# Tuning a nanobody against RprY

Our target was the transcriptional regulatory protein RprY from Bacteroidota, possibly a single domain of it: MKSLSKLSPKENELLRLLALHENDLMPRDLALNKIWKDDNYFTSRSMDVYIAKLRKYLKDDERVEIVNIHGEGFRLITNREDEYI

We started from this nanobody, numbered sequentially along its chain: QVQLVESGGGSVQPGGSLRLSCVVSGYTDDIFAYGWFRQVPGKGLEWVSGIDKEDGSTYYADSVKGRFTISQDNAKNTVYLQMNSLKPEDTAMYYCAAGDYDEDDGEEKIYWGKGTQVTVSS

Co-folded model of the target and the binder:
Amino acid sequence: MKSLSKLSPKENELLRLLALHENDLMPRDLALNKIWKDDNYFTSRSMDVYIAKLRKYLKDDERVEIVNIHGEGFRLITNREDEYI
Amino acid sequence: QVQLVESGGGSVQPGGSLRLSCVVSGYTDDIFAYGWFRQVPGKGLEWVSGIDKEDGSTYYADSVKGRFTISQDNAKNTVYLQMNSLKPEDTAMYYCAAGDYDEDDGEEKIYWGKGTQVTVSS
């Protein structure tokens, strides 16, 4: 996780918004209006590019996954509950 | 740099068909999607249809769904809009557009053609 190697500003904002909705729906229109400042055809396609890049950065961390919720948005799923002493 | 040139516009009676073409030239490696837009004088720009360059997924505004078909031929760097069952309300200037993503700075750029006129008159 730690090569927070240089996420671009939009990648960073998108990951933060996903994390704020952890294990819940992040609506597509919310993310577009908050981060892209406009909800239109090209900003929607651009967000999918950013989601693909975030998935690539996260693919080696089995504790997290970004899933698509059928045309409504995305959800960051985390598996952190097994941390026992 | 990306350039787009539309063709295939013209006049047609209601119920008719037209096929618009958009030839894309320049550096196309970072294009992620194409779209068709239209503008009626005195109104804003309206999105009509789009296609993802990589996986070919297609998208349509509700007003054209079932009547218009977007496609691409990447070997010819050309995007098409087949317009069937045309109505007077489809009369507009039609623009081809390409979304370009700069991987390093994360900025989207939209390249636009000059447009081609479509007129549907009874």
């Amino acid at each position: 996780m730690k090569s927070l190697s240089k996420l671009s500003p939009k990648e960073n904002e998108l990951l933060r918004l996903l994390a704020l909705h952890e294990n819940d729906l992040m609506p597509r229109d919310l993310a577009l209006n908050k981060i892209w400042k406009d909800d239109n055809y090209f900003t929607s396609r651009s967000m999918d590019v950013y989601i693909a890049k975030l998935r690539k950065y996260l693919k080696d961390d089995e504790r997290v996954e970004i899933v698509n919720i059928h045309g409504e948005g995305f959800r960051l799923i985390t598996n952190r509950e097994d941390e026992y002493i | 740099q990306v350039q787009l040139v539309e063709s295939g516009g013209g006049s047609v009676q209601p119920g008719g068909s037209l096929r618009l073409s958009c030839v894309v030239s320049g550096y196309t490696d970072d294009i992620f999607a194409y779209g068709w837009f239209r503008q009626v004088p005195g109104k804003g720009l309206e999105w009509v249809s789009g296609i993802d360059k990589e996986d070919g997924s297609t998208y349509y505004a509700d007003s054209v769904k079932g009547r218009f078909t977007i496609s691409q031929d990447n070997a010819k760097n050309t995007v098409y809009l087949q317009m069937n069952s045309l109505k007077p309300e489809d009369t507009a200037m039609y623009y081809c557009a390409a979304g370009d993503y700069d991987e390093d700075d994360g900025e989207e750029k939209i390249y636009w053609g000059k447009g081609t006129q479509v007129t549907v008159s009874s």

The site was a largely helical face of the target, with aromatic W36, Y41, F42 and Y50, small S46 and V49, and positively charged K10, R45 and K53. All three CDR loops reached it, along with the binder's framework residues F37 and W47.

Nobody measured binding here; every structure and effect you will hear about came from a computational model. Each mutant was built on the best design so far, the current lead, and compared with it. Swaps always refer to the binder, and the residues they touch belong to the target.

## 1. Y101F and E108R

In CDR3, Y101 lay against V49, Y50 and K53, while E108 formed a salt bridge with K10 and hydrogen bonds with W36 and S46. Predicted affinity was much lower, and the model could not place the binder reliably. Arginine may have repelled K10, though either swap could have been responsible.

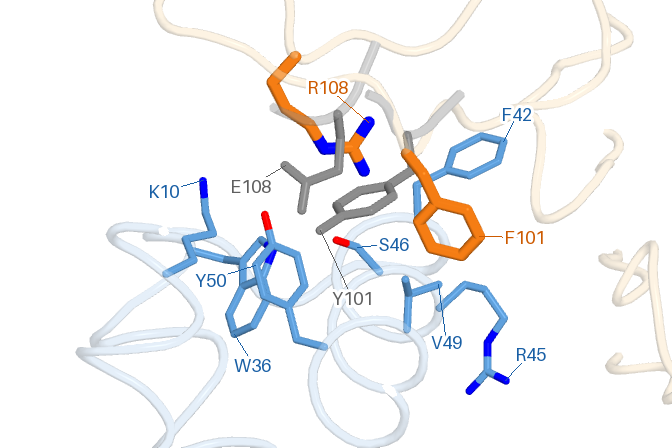
Y101F and E108R, overlaid on the lead's pose near K10, W36 and Y50, with old side chains gray, new ones orange and target residues blue. Throughout, dashed lines are the polar contacts of just the one model drawn; the text goes by what most predictions agree on, which may be fewer bonds.

## 2. A97K

Alanine 97, at the base of CDR3, rested against F42. With lysine there, predicted affinity fell sharply. No dependable pose emerged, so perhaps the long, charged side chain was hard to accommodate in this particular design.

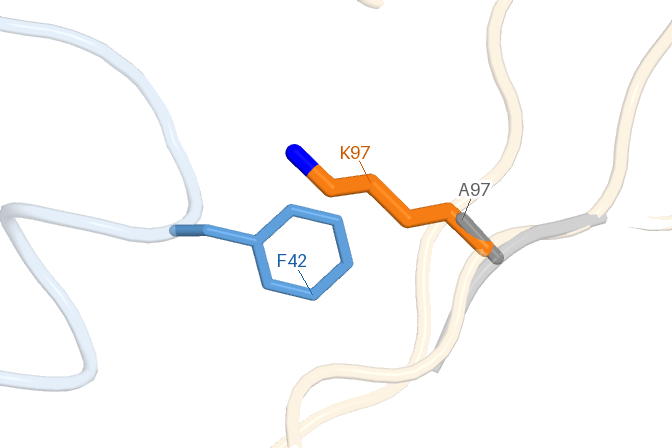
A97K beside F42, overlaid on the lead's pose.

## 3. A97W and I110E

Both original CDR3 residues touched F42. This mutant had lower predicted affinity and an uncertain pose. Tryptophan's bulk or glutamate's charge might have disturbed the packing around that ring.

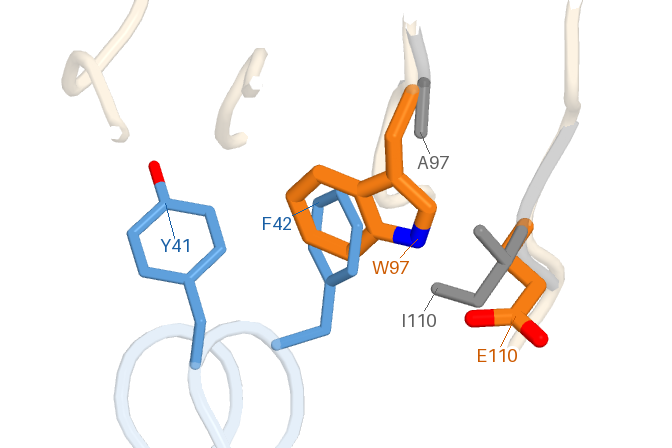
A97W and I110E near Y41 and F42, overlaid on the lead's pose.

## 4. Y34L and G106S

These positions made backbone hydrogen bonds, Y34 in CDR1 to Y41 and G106 in CDR3 to Y50. The pair brought a large drop in predicted affinity, with no convincing pose. Backbone bonds depend on loop shape, which either swap could have altered.

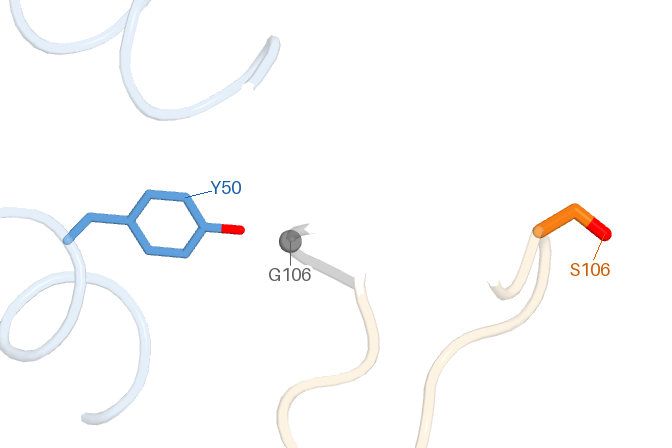
G106S beside Y50, overlaid on the lead's pose.

## 5. G35L and D52V

G35 in CDR1 grazed Y41 and F42, and D52 in CDR2 paired with R45. Predicted affinity came out far lower, and the placement was unreliable. Valine could not form that salt bridge, and leucine may have crowded the rings.

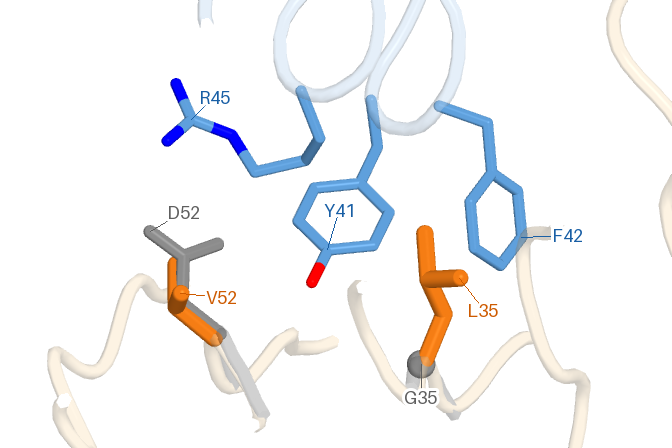
G35L and D52V near Y41, F42 and R45, overlaid on the lead's pose.

## 6. Y59E and I110K

Y59 in CDR2 lay against Y41 and R45, hydrogen bonding to the latter, and I110 touched F42. Predicted affinity was essentially unchanged, so we kept the lead. E59 retained Y41 and formed a salt bridge with R45, while K110 still met F42, presumably through its hydrocarbon stem. Nearby gains and losses may have balanced out.

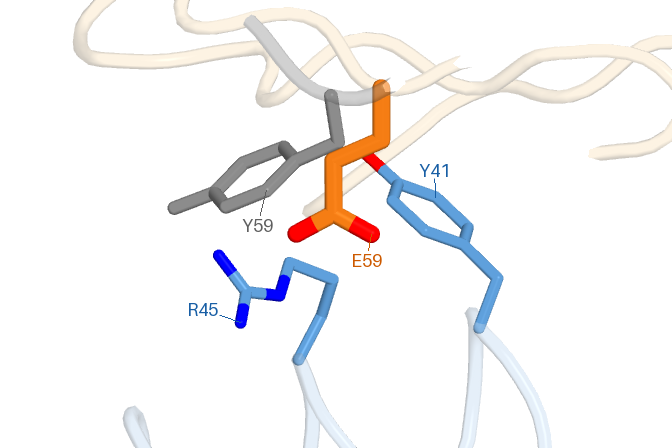
Y59E with Y41 and R45.

## 7. E108S

This swap shortened the residue that reached K10, W36 and S46. Predicted affinity held steady, and the lead stayed. Serine kept only the hydrogen bond to S46, suggesting that the K10 salt bridge and the W36 bond contributed little.

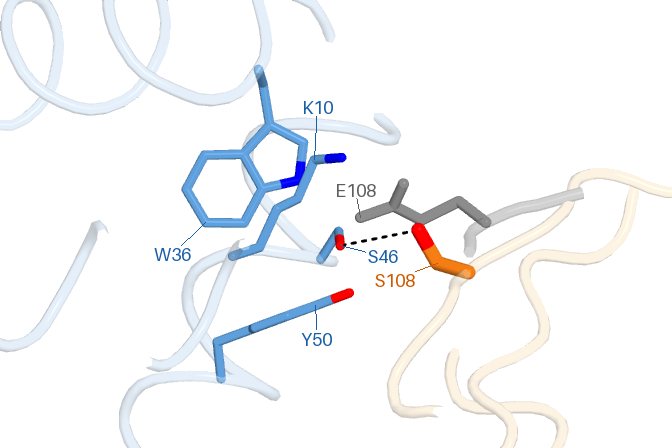
E108S with K10, W36, S46 and Y50.

## 8. G106L and I110G

The backbone of G106 bonded to Y50, and I110 covered part of F42. Here predicted affinity was much lower, without a trustworthy pose. Leucine may have strained the loop, or glycine may have left F42 poorly covered.

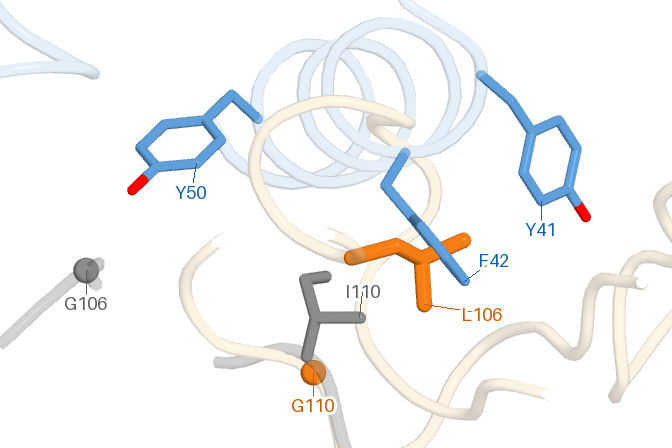
G106L and I110G near Y41, F42 and Y50, overlaid on the lead's pose.

## 9. Y101I and E103D

Y101 spanned V49, Y50 and K53, and its CDR3 neighbor E103 formed a salt bridge with K53. Predicted affinity was higher, and this mutant became the current lead.

I101 sat against S46, V49 and Y50, while D103 only brushed K53. Elsewhere, the binder's D52 and Y59 lost their polar bonds to R45. A compact hydrophobic side chain may have fitted the helix better, but we cannot separate the two swaps.

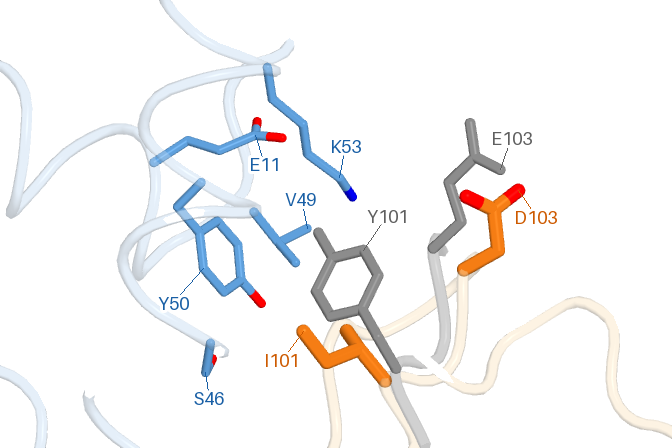
Y101I and E103D with S46, V49, Y50 and K53.

## 10. G50F and D52N

In CDR2, G50 skimmed Y41, and D52 now had no consistent partner. Predicted affinity dropped steeply, and the model settled on no clear pose. There may have been too little room for phenylalanine, although removing the charge at 52 could also have mattered.

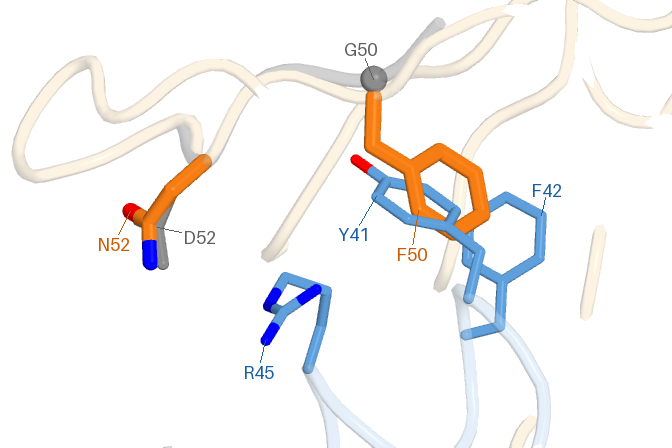
G50F and D52N near Y41, F42 and R45, overlaid on the lead's pose.

## 11. F32I and D52E

F32 in CDR1 covered F42, R45, S46 and V49, while D52 remained without a steady contact. The result was far lower predicted affinity. I32 reached only R45 and V49. E52 formed a salt bridge with R45 but approached the target's negative D48, so lost coverage and repulsion were both plausible causes.

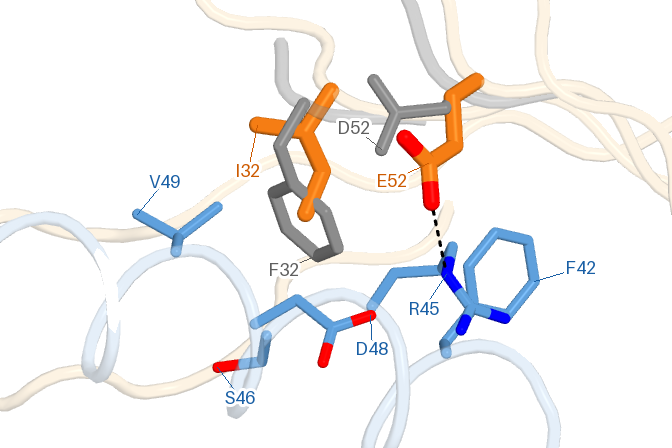
F32I and D52E with F42, R45, S46, D48 and V49.

## 12. G50S and I101L

G50 lightly touched Y41, and I101 nestled against S46, V49 and Y50. Predicted affinity was much lower. The binder shifted, with S50 against Y41 and L101 trading Y50 for R45. Its F32 lost S46 and V49, and its framework met N40. Even these modest changes of shape apparently upset the fit.

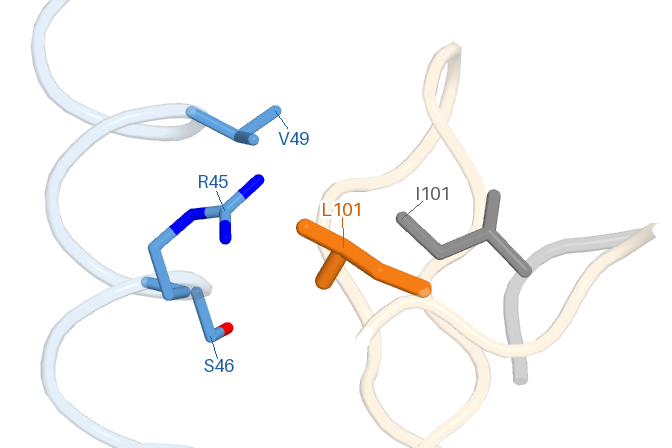
I101L with R45, S46 and V49, the lead overlaid on the new pose.

## 13. F32Y

This swap added a hydroxyl to the ring covering F42, R45, S46 and V49. Predicted affinity rose, giving us a new lead. Y32 kept all four contacts and hydrogen bonded to the backbone of F42, and the binder's D52 regained its salt bridge with R45. Tyrosine seemed to add polar anchoring without sacrificing packing.

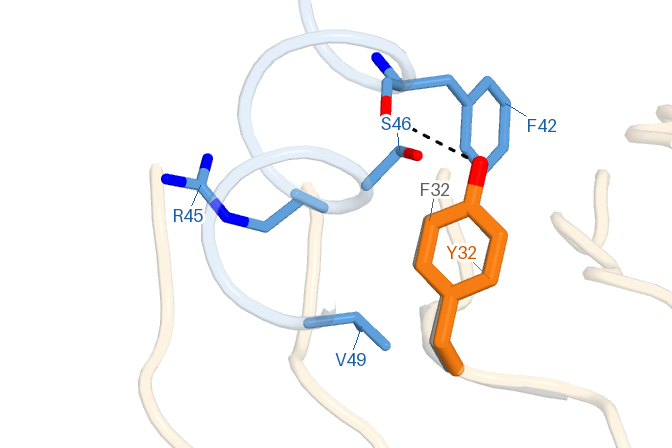
F32Y with F42, R45, S46 and V49.

## 14. D55S and A97K

D55 in CDR2 had no lasting target contact, and A97 still touched F42. Together the swaps gave higher predicted affinity, and both were carried forward.

K97 lay against F42, and S55 stayed clear of the target. The binder's D52 gained backbone and side-chain hydrogen bonds to Y41, while Y32 and Y34 lost their bonds to F42 and Y41, respectively. Remember that A97K alone had fared badly in mutant 2. D55S or the intervening swaps may have made it acceptable, but the contacts did not show how.

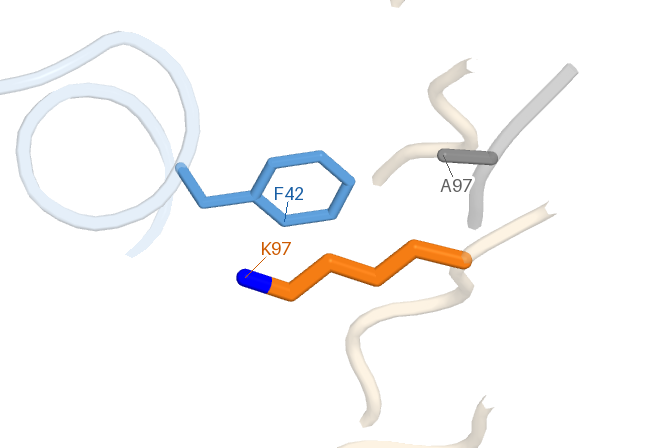
A97K with F42.

## 15. G99P and G106E

Within CDR3, G99 grazed F42, and G106 held its backbone bond to Y50. Predicted affinity fell a long way, leaving the pose unresolved. Glycine permits backbone angles that other residues resist, so replacing either one may have distorted the loop.

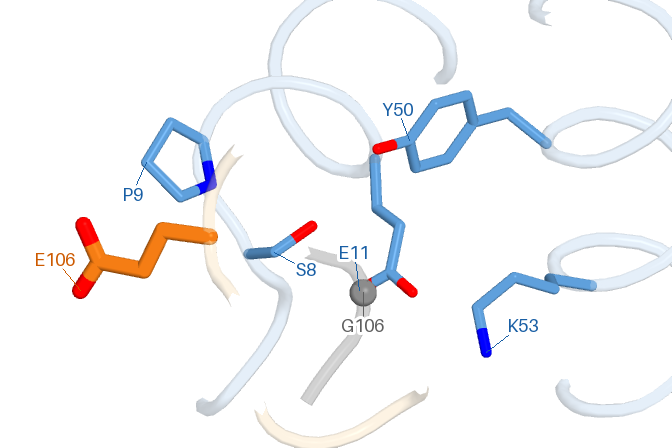
G106E near E11, Y50 and K53, overlaid on the lead's pose.

## 16. D52E

By now D52 both hydrogen bonded to Y41 and paired with R45. Lengthening it by one carbon lowered predicted affinity. E52 kept the salt bridge but lost both bonds to Y41, and E108's renewed pairing with K10 did not compensate. Side-chain length evidently mattered even with the charge preserved.

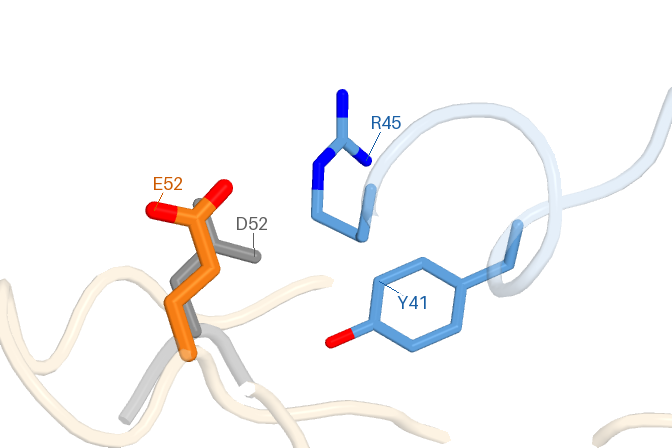
D52E with Y41 and R45.

## 17. G50T and D52Y

G50 sat at the edge of Y41, and D52 linked Y41 with R45. Predicted affinity was far lower for this pair. T50 pressed against Y41 and F42, while Y52 bonded to the backbone of Y41 and touched R45 without a salt bridge. The binder's I51 lost its backbone bond to Y41, suggesting that the added bulk displaced CDR2.

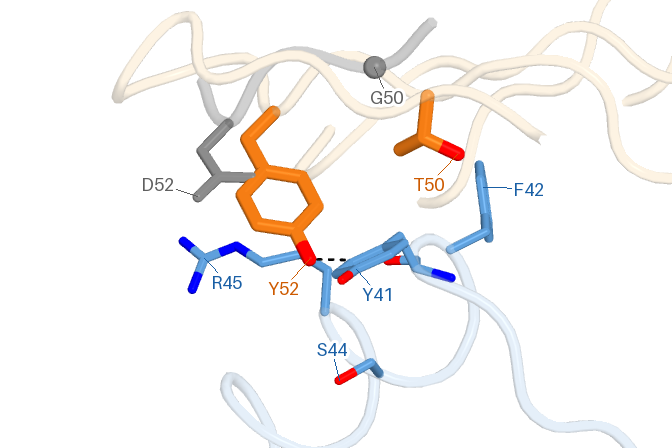
G50T and D52Y with Y41, F42 and R45.

## 18. D104Q and G106Y

D104 in CDR3 brushed K2 and K53, and G106 bonded to Y50. We saw much lower predicted affinity and no reliable pose. Every replacement of G106 had ended this way, hinting that the loop needed glycine, though each had come with a second swap.

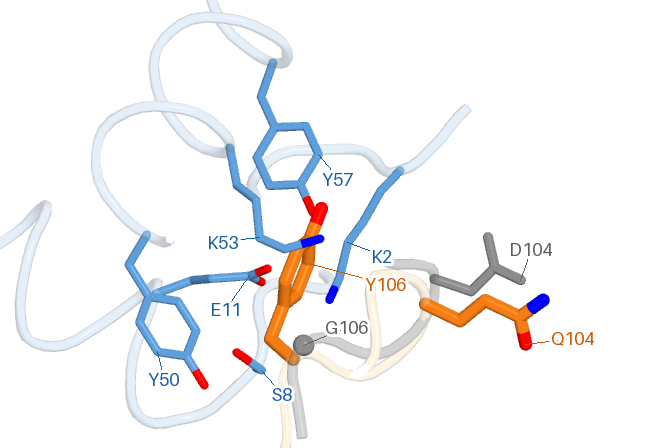
D104Q and G106Y near K2, Y50 and K53, overlaid on the lead's pose.

## 19. Y59E and D105K

Y59 now touched only Y41, and D105 in CDR3 skimmed K2 and S8. Predicted affinity stayed about level, and the lead remained. E59 again formed a salt bridge with R45, perhaps offset by D52 losing its side-chain bond to Y41. K105 merely grazed S8.

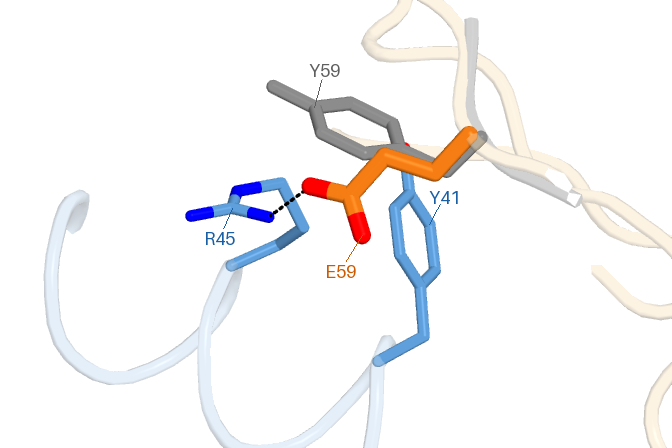
Y59E with Y41 and R45.

## What this target wants

The best design was mutant 14, carrying F32Y, D55S, A97K, Y101I and E103D. Its predicted affinity was much higher than the starting nanobody's, and its interface was modelled with confidence.

Here is its sequence: QVQLVESGGGSVQPGGSLRLSCVVSGYTDDIYAYGWFRQVPGKGLEWVSGIDKESGSTYYADSVKGRFTISQDNAKNTVYLQMNSLKPEDTAMYYCKAGDIDDDDGEEKIYWGKGTQVTVSS

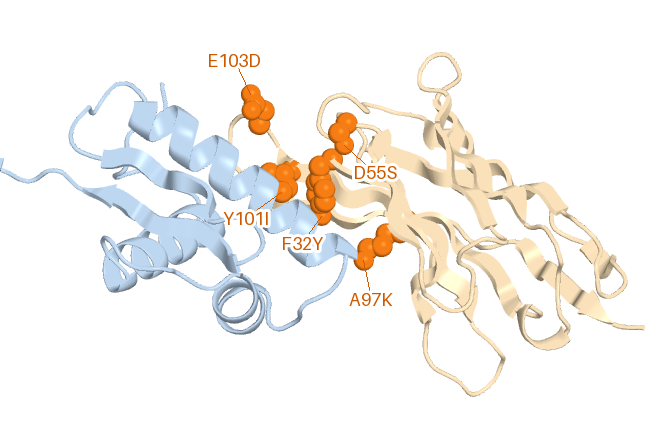
The final complex, with the target pale blue, the binder pale orange and the side chains that differ from the start as orange spheres.

The predictions favor close coverage of the target's Y41, F42, R45 and the helix through Y50. On the binder, that means an aromatic ring at 32, preferably tyrosine, and a short aspartate at 52 linking Y41 with R45. A33, W47, I51 and Y59 surrounded Y41, while F37 and K97 met F42, with that lysine acceptable only in the later design. Isoleucine at 101 covered S46, V49 and Y50, and its companion D103 ultimately paired with K53.

There was latitude at 108, where serine served as well as glutamate, and at 59, where glutamate brought no net change in two paired mutants. Extra salt bridges did not reliably raise predicted affinity.

The predictions argue against lengthening residue 52. They also favor keeping the binder's glycines, especially G50 and G106, although that evidence came entirely from paired swaps.